# Tuning an antibody Fv against TsaE

This site on TsaE poses a mixed chemical problem. Its loops expose aromatic and aliphatic side chains, while the neighbouring helices present arginines and carboxylates, so a binder has to cover greasy surface while accommodating charges of both signs. The target is the tRNA threonylcarbamoyladenosine biosynthesis protein TsaE from Alphaproteobacteria, possibly one domain of it.

Target sequence: MTDTPSLSCPTEHSLCQLGQRLSVHLKTGDMITLSGDLGAGKTTLARAIIRDQMGDPDLAVPSPSFTLVQVYDRETAPPIWHVDLYRLESPDDLLELGIEDEVDESIIIMEWPDRADAALVHGALDLRLAIKPDGTRTVTAQGPKDWIDRIAPCFKDSRP

Starting Fv: VH: QVQLVQSGGGLVQPGGSLRVSCAASGFTFGDYAMDWVRQAPGKGFEWVGRSYDKDNELTTEYAASVRGRFTISRHTSEDLLYLELNTVKTEDTAVYFCARVELNIGGDEPPTVGEDIWGQGTMVTVSS VL: DIQMTQSPSSVSASVGDRVIITCRASQGIIKFLAWYQQKPGRAPRLLIYDASNLHSGVPSRFSGRGSGTEFTLTINSLQPEDFATYYCQQMLTVPLTFGGGTKVEIK

Modelled complex:
């Protein structure tokens, strides 16, 4: 049985640091799904990952809720797809976006994965973000054992 | 009331620079993305670019036709949106509109994605 | 970029007529299409969003349909204030491209 690593992120900065640590472990064909309420920090976490992957801390990474999909092309690495399915009414609409054809050749970061067909998100690392009453975010990871083993060090509090 | 009031514009020579302004009132300016859209005389519309909302760090995007030449910015404490047109060309001659972008993020309302509130337009003429 | 093609480019109609305007996208855009009305010298007015939803304050004689690549705007029982130019816009991906417009003129 896979444990569910969890990390408390009291600030936006600590959430960004988690994203940077997660970025180190990503490979071609990986999918990360981001779950949680509006304002929980899904896009903030996605932005930190994408900026680290692109090597540009000032890269514009807007929420794809405006356009559903944004693709970040790289010369020597797989492209990154940043996807937001909030406005999607049916999983069948995903076919028009072309995501299924790119899964094995890309890194995909998907917000609002509940709107997707379960087969598409099978095997993804799911990160659930929640806001505590004190404003602190928690990030909980679920996924296949191999995924969890790969990213478990990212969820260790490293403060002395 | 919710409104966008534009100012600036006028005549500029090719290669020159000009700034157009858009003053927002009646809504929380930083909570909305803001677009610039232009319409050449007697023609249809061309999306020029976007300034995203505060939650997206006010980042900007541009159409390929203007990228590197135009700059969108905000003066957030004054609720002002700017478009700076640099290295202008004759094909930049148009009426420039600012527009508010509404997204329905709440679950109970229909999704709204579009430019729902528009400024009155500002004419920019690029002529030698 | 996604290209948007409107037809017809113009239509002559009388008050009370039913007018249908078509918009085609060069690739699927699901339902993410808006319709605008523009009168001469004025800013556009949002009529329809997400292909079929009436924006606040828009009369019920306006309706929109479609998904994928084919969309229509229908004006039932044309009124004098409806003589204008109508534009579609895809909202799926930047740049947010517009159709070429359909001018509705008095017959």
């Amino acid at each position: 049985m896979t444990d569910t690593p969890s990390l408390s992120c009291p600030t936006e900065h600590s959430l960004c640091q988690l994203g940077q640590r997660l970025s180190v472990h990503l490979k071609t064909g990986d999918m990360i799904t981001l779950s949680g309420d509006l304002g929980a920090g899904k896009t903030t976490l996605a932005r930190a990952i994408i900026r680290d992957q692109m090597g540009d801390p000032d890269l514009a990474v807007p929420s794809p809720s405006f356009t559903l999909v944004q693709v970040y092309d790289r010369e020597t690495a797989p492209p990154i797809w940043h996807v937001d399915l909030y406005r999607l009414e049916s999983p069948d609409d995903l076919l028009e976006l072309g995501i299924e054809d790119e899964v094995d050749e890309s890194i995909i970061i998907m917000e609002w994965p509940d709107r997707a067909d379960a087969a598409l998100v099978h095997g993804a690392l799911d990160l659930r973000l929640a806001i505590k009453p004190d404003g602190t975010r928690t990030v909980t990871a679920q996924g296949p054992k191999d995924w969890i083993d790969r990213i478990a060090p990212c969820f260790k509090d490293s403060r002395p | 009331q919710v409104q966008l009031v534009q100012s600036g514009g006028g005549l500029v020579q090719p290669g020159g620079s000009l700034r157009v302004s858009c003053a927002a009132s009646g809504f929380t300016f930083g909570d909305y993305a803001m677009d610039w859209v232009r319409q050449a005389p007697g023609k249809g519309f061309e999306w020029v670019g976007r300034s995203y909302d505060k939650d997206n760090e006010l980042t900007t995007e541009y159409a390929a036709s203007v990228r590197g030449r135009f700059t969108i910015s905000r003066h957030t404490s004054e609720d002002l949106l700017y478009l700076e047109l640099n290295t202008v060309k004759t094909e930049d001659t148009a009426v420039y509109f600012c527009a508010r972008v509404e997204l329905n993020i709440g679950g109970d309302e229909p999704p709204t994605v579009g430019e729902d509130i528009w400024g009155q337009g500002t004419m920019v003429t690029v002529s030698s | 970029d996604i290209q948007m093609t409107q037809s017809p480019s113009s239509v002559s109609a009388s008050v009370g007529d039913r007018v249908i305007i078509t918009c085609r996208a060069s690739q699927g855009i699901i339902k993410f299409l808006a319709w605008y009305q523009q009168k001469p010298g004025r800013a556009p007015r949002l009529l329809i969003y997400d292909a079929s939803n009436l924006h606040s304050g828009v009369p019920s004689r306006f309706s929109g349909r479609g998904s994928g690549t084919e969309f229509t705007l229908t004006i039932n029982s044309l009124q004098p204030e409806d003589f204008a130019t109508y534009y579609c816009q895809q909202m799926l991906t930047v740049p947010l491209t517009f159709g070429g417009g359909t001018k509705v003129e008095i017959k």

All structures and binding effects here are computed rather than measured. Numbering runs sequentially along each chain, not by an antibody scheme, and binder residues are labelled heavy or light.

At the start, heavy A33, Y52, V101 and L103 gather around target F66, and CDR-H2 reaches target R47 and R51. The light chain covers target L68, R87 and E89 and extends to the helix carrying target D93, E96 and L97. Each trial is compared with the working design, meaning the best one so far.

## Trial 1: heavy T112S, light G28Y and light F32W

If you make heavy T112S, light G28Y and light F32W together, predicted binding goes down. Beforehand, heavy T112 in CDR-H3 has no stable contact, while in CDR-L1 light G28 grazes target E96 and light F32 rests on target L68 and R87. The variant cannot be placed reliably, so contacts cannot show which mutation hurts. The starting design stays.

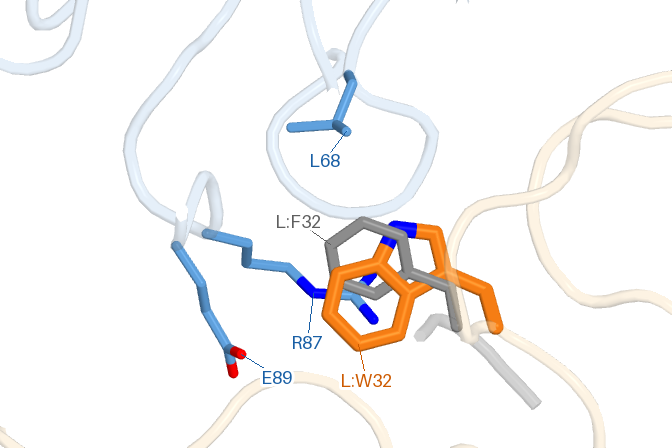
Light F32W near target L68, R87 and E89, with the old side chain gray, the new one orange and target residues blue. Throughout, dashed lines are the polar contacts of just the one model drawn; a bond that most other predictions lack is treated as absent in the text.

## Trial 2: light F32W

Relative to the working design, light F32W alone weakens the predicted association. The phenyl ring lies against target L68 and R87, and the bulkier indole may not fit there in this background. That is only an inference, since the variant's pose is uncertain. The mutation is dropped.

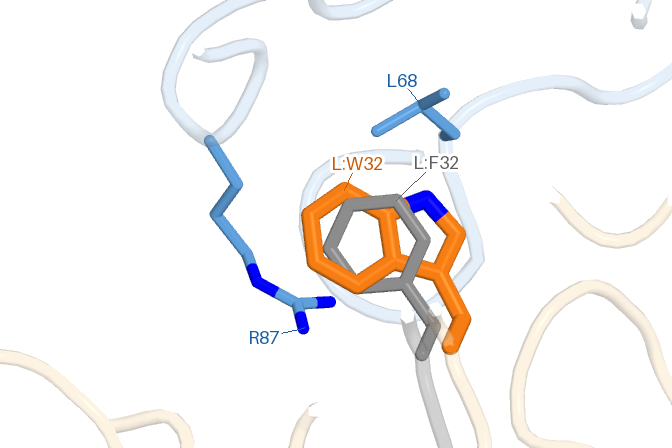
Light F32W beside target L68 and R87.

## Trial 3: heavy Y52F, N56G and P111Y

The variant with heavy Y52F, N56G and P111Y is predicted to bind far worse. In CDR-H2, heavy Y52 leans on target P62 and F66, and heavy N56 hydrogen bonds to target R47 and the S63 backbone. Heavy P111 in CDR-H3 only brushes target R87.

Glycine removes the hydrogen-bonding amide, phenylalanine lacks the hydroxyl, and replacing proline may loosen its loop. With no dependable pose, any of these could be responsible, and none is kept.

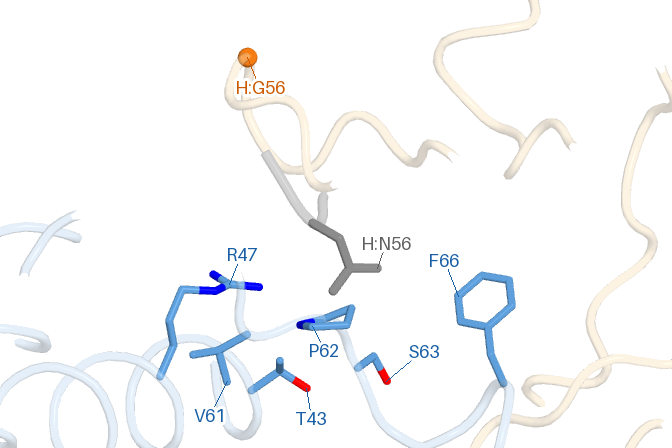
Heavy N56G, laid onto the earlier pose, among target T43, R47, V61, P62, S63 and F66.

## Trial 4: heavy D53E, T59N and G106R

If heavy D53E, T59N and G106R are engineered in, the target is expected to find a far looser partner. In CDR-H2, heavy D53 hardly reaches target F66 and heavy T59 sits against target A60. Heavy G106 in CDR-H3 hydrogen bonds through its backbone to target Y86.

Arginine could crowd that approach or disfavor a backbone shape that glycine allows. The variant has no trustworthy placement, however, and the mutations are not separated. All are dropped.

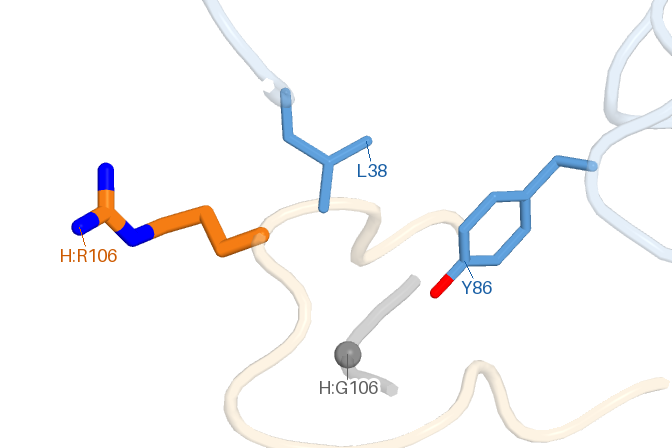
Heavy G106R, laid onto the earlier pose, near target L38 and Y86.

## Trial 5: heavy G114S, light G28Y and light F32W

Combining heavy G114S, light G28Y and light F32W greatly improves predicted binding. Where glycine offered almost nothing, light Y28 lies across target D93, E96 and L97 and hydrogen bonds to D93. Tyrosine suits such a surface, with a ring to cover the leucine and a hydroxyl to donate to a carboxylate. Light W32 keeps target L68 and R87 and adds T67. In exchange, heavy G107 loses its backbone hydrogen bond to target Y86, and light I30 lets go of target E96.

Heavy 114, in CDR-H3, makes no lasting contact as glycine or serine. Yet the same light mutations fare worse alongside heavy T112S in trial 1, so heavy S114 may help indirectly, perhaps through loop shape. The triple mutant becomes the working design.

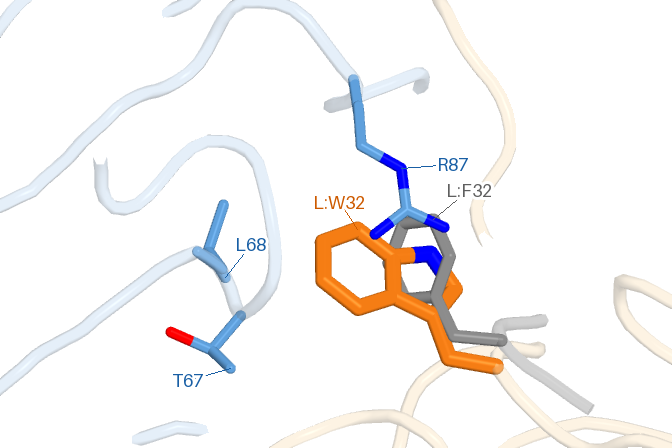
Light F32W with target T67, L68 and R87.

## Trial 6: heavy A33G, heavy E57V and light L92K

If you make heavy A33G, heavy E57V and light L92K, computed binding goes down sharply. Heavy 33 in CDR-H1 loses its methyl group and its contact with target F66. Heavy 57 in CDR-H2 escapes the like charge of target E12 but gives up its salt bridge to R51, and the valine meets target Q70 and Y72 instead. Light 92 in CDR-L3 trades nonpolar contact with target L68 for a salt bridge to E89.

These new contacts belong to a different pose, which suggests that the mutations together undermine the original one. None is carried forward.

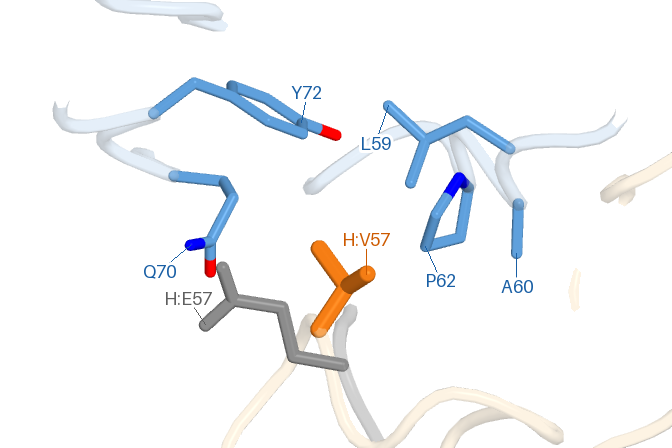
Heavy E57V, with the old binder laid onto the new pose, near target L59, A60, P62, Q70 and Y72.

## Trial 7: light Y28G

Relative to the working design, light Y28G weakens the modelled association. The hydrogen bond to target D93 and the packing along the helix vanish, leaving a faint touch on E96. Light I30 regains target E96, but light W32 loses target T67 and light D50 loses its salt bridge to target R87. This reversion isolates the tyrosine as a contributor, and it stays.

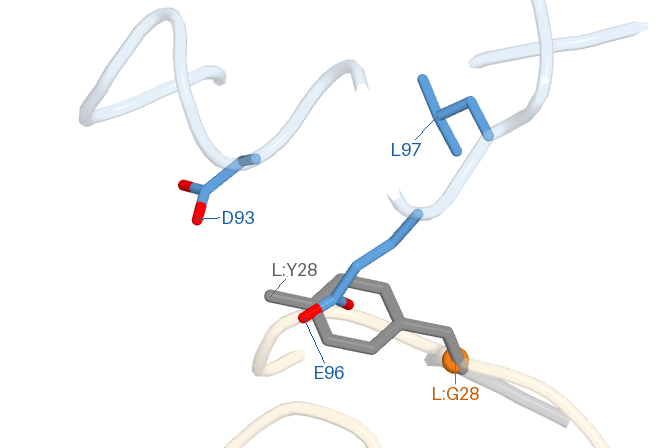
Light Y28G facing target D93, E96 and L97.

## Trial 8: heavy N56S, heavy P111R and light Y28N

The variant with heavy N56S, heavy P111R and light Y28N is expected to bind far worse. Serine may be too short to reach target R47 and the S63 backbone as heavy N56 does. Heavy P111 now nestles against target Y86 and R87, where arginine would bring like charges together, and light N28 lacks the ring that covers the helix. No reliable pose emerges to test these ideas, and the set is discarded.

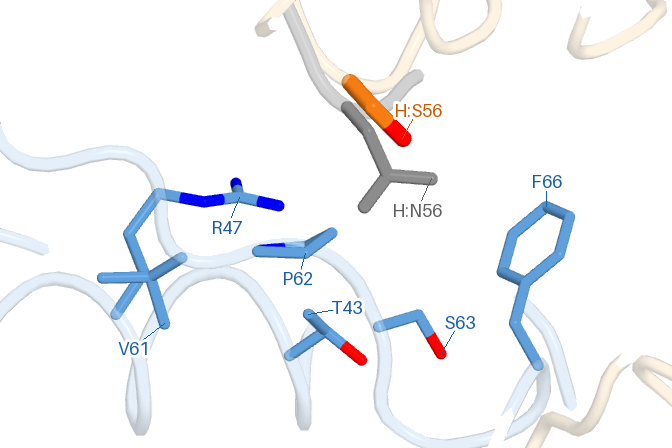
Heavy N56S, laid onto the earlier pose, among target T43, R47, V61, P62, S63 and F66.

## Trial 9: heavy L103E

With heavy L103E engineered in, the Fv is predicted to be a far looser partner. This CDR-H3 leucine presses against target S65 and F66. Glutamate still touches F66 and gains a hydrogen bond to S65, while light W32 slips off target T67. The likely cost is stripping water from a carboxylate beside a phenyl ring, which the hydrogen bond does not repay. Leucine stays.

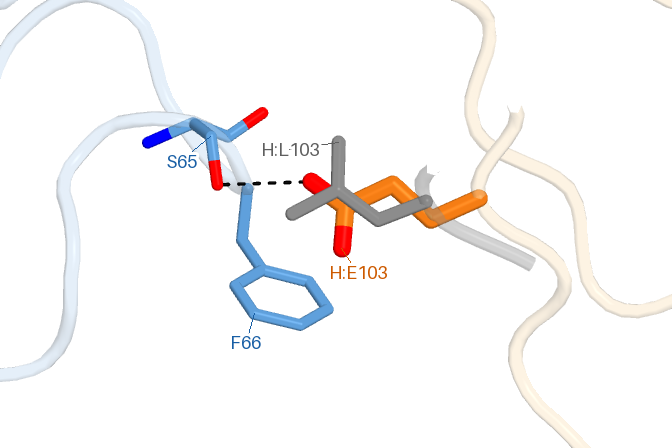
Heavy L103E beside target S65 and F66.

## Trial 10: heavy T112S

Heavy T112S improves predicted binding. Threonine and serine both merely skim target R87, so the contacts do not explain the gain. Removing the branching methyl may let CDR-H3 settle more comfortably. The mutation joins the working design, and its presence in trial 1 shows that a losing combination can contain a change that helps in another background.

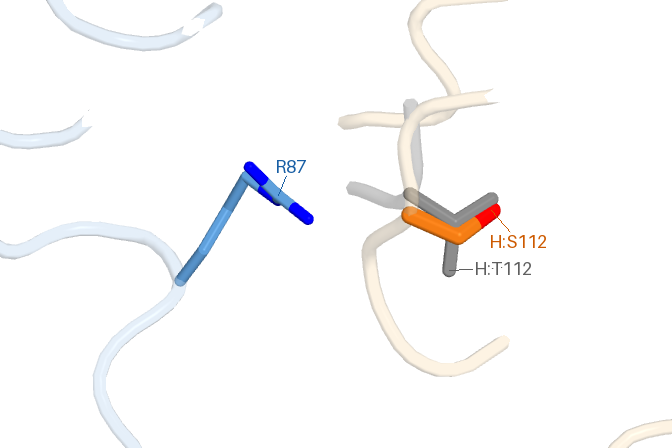
Heavy T112S near target R87.

## Trial 11: light Y28N

If you make light Y28N alone, predicted binding goes down steeply. Asparagine touches and hydrogen bonds to target E96 but misses D93 and L97. Light I30 also loses target L97, and light W32 loses target T67 and L68. New contacts from heavy I105 to target L38 and light T93 to target T67 apparently do not compensate, so tyrosine is retained.

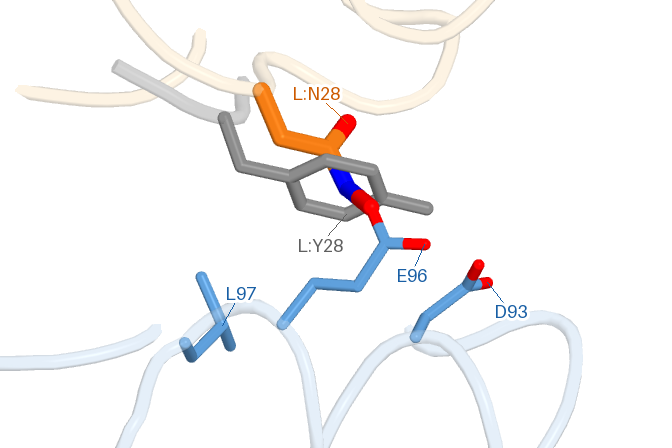
Light Y28N with target D93, E96 and L97.

## Trial 12: light Y28S

Relative to the working design, light Y28S greatly weakens the computed association and is dropped. Serine likewise hydrogen bonds to target E96 and abandons D93 and L97. Heavy V113 loses target R87, and light W32 again loses target T67. Taken together, glycine, asparagine and serine suggest that tyrosine's reach and broad surface matter more than simply having a hydrogen bond.

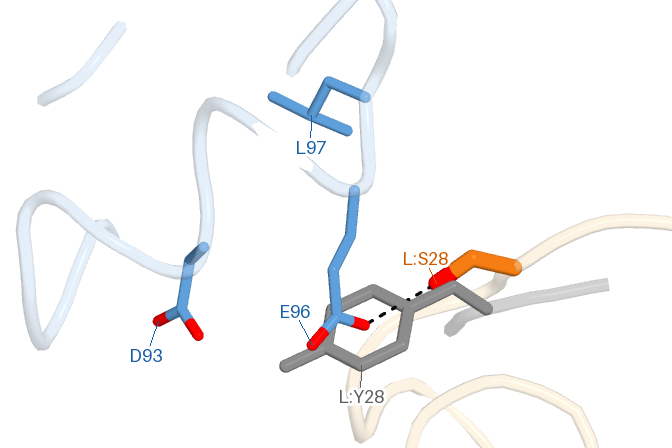
Light Y28S with target D93, E96 and L97.

## Trial 13: heavy T59K

The heavy T59K variant is predicted to bind worse. Lysine keeps threonine's contact with target A60 and adds a hydrogen bond to the target D58 backbone, but its charge lands near target R51. Heavy E57 also stops packing against target R47, and light L92 leaves target L68. Repulsion plausibly outweighs the new bond, and threonine stays.

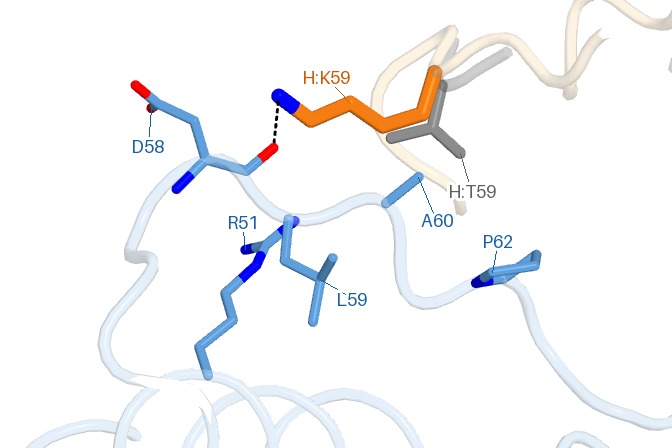
Heavy T59K among target R51, D58, L59, A60 and P62.

## Trial 14: heavy D55E

If heavy D55E is engineered in, the target is expected to find an essentially unchanged partner. At this CDR-H2 position both acids only graze target R47, so the extra methylene seems to buy nothing. The working design keeps aspartate.

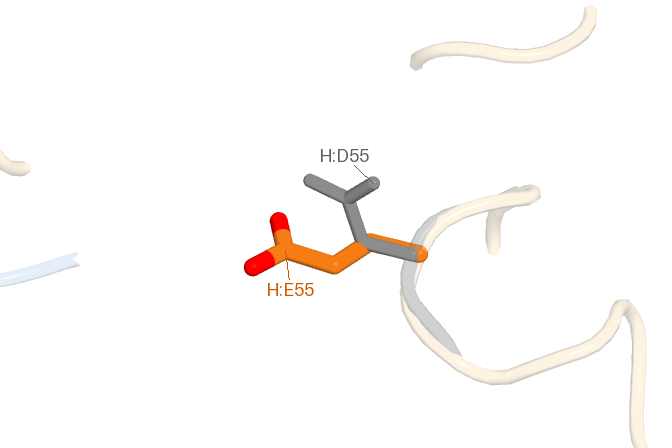
Heavy D55E, with no target residue close enough to be drawn.

## The resulting design

The best design overall comes from trial 10 and carries heavy T112S and G114S with light G28Y and F32W. It is predicted to bind far better than the start, with moderate confidence in the modelled interface.

Final Fv: VH: QVQLVQSGGGLVQPGGSLRVSCAASGFTFGDYAMDWVRQAPGKGFEWVGRSYDKDNELTTEYAASVRGRFTISRHTSEDLLYLELNTVKTEDTAVYFCARVELNIGGDEPPSVSEDIWGQGTMVTVSS VL: DIQMTQSPSSVSASVGDRVIITCRASQYIIKWLAWYQQKPGRAPRLLIYDASNLHSGVPSRFSGRGSGTEFTLTINSLQPEDFATYYCQQMLTVPLTFGGGTKVEIK

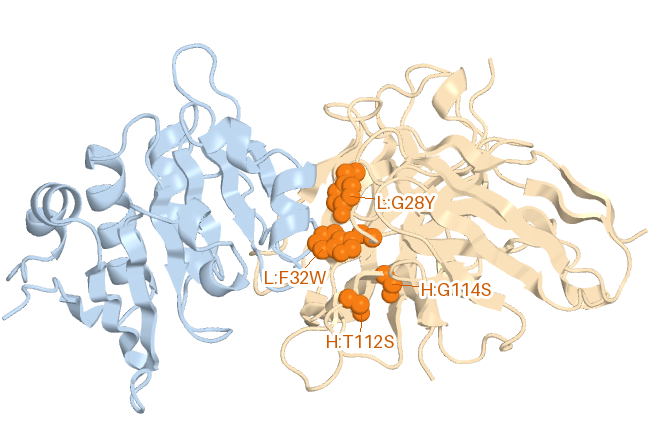
The final complex, with the target pale blue, the binder pale orange and the side chains that differ from the start as orange spheres.

## What TsaE wants from a binder

The predictions favor tyrosine at light 28, spanning target D93, E96 and L97, and an uncharged, largely nonpolar surround for target F66 from heavy A33, Y52, V101, L103 and V113. An aromatic at light 32 covers target L68 and R87, although tryptophan appears in an improved design only alongside light Y28 and heavy S114. In that background, serine is favored at heavy 112.

The best model also keeps complementary polar pairs: heavy N56 with target R47, heavy E57 with target R51, light K31 with target E89, and light D50 with target R87. None is tested alone.

The predictions argue against small residues at light 28, a carboxylate at heavy 103 and a positive charge at heavy 59. Mutations at heavy N56, G106 and P111 lose only in combinations, so treat those positions with caution rather than as fixed requirements.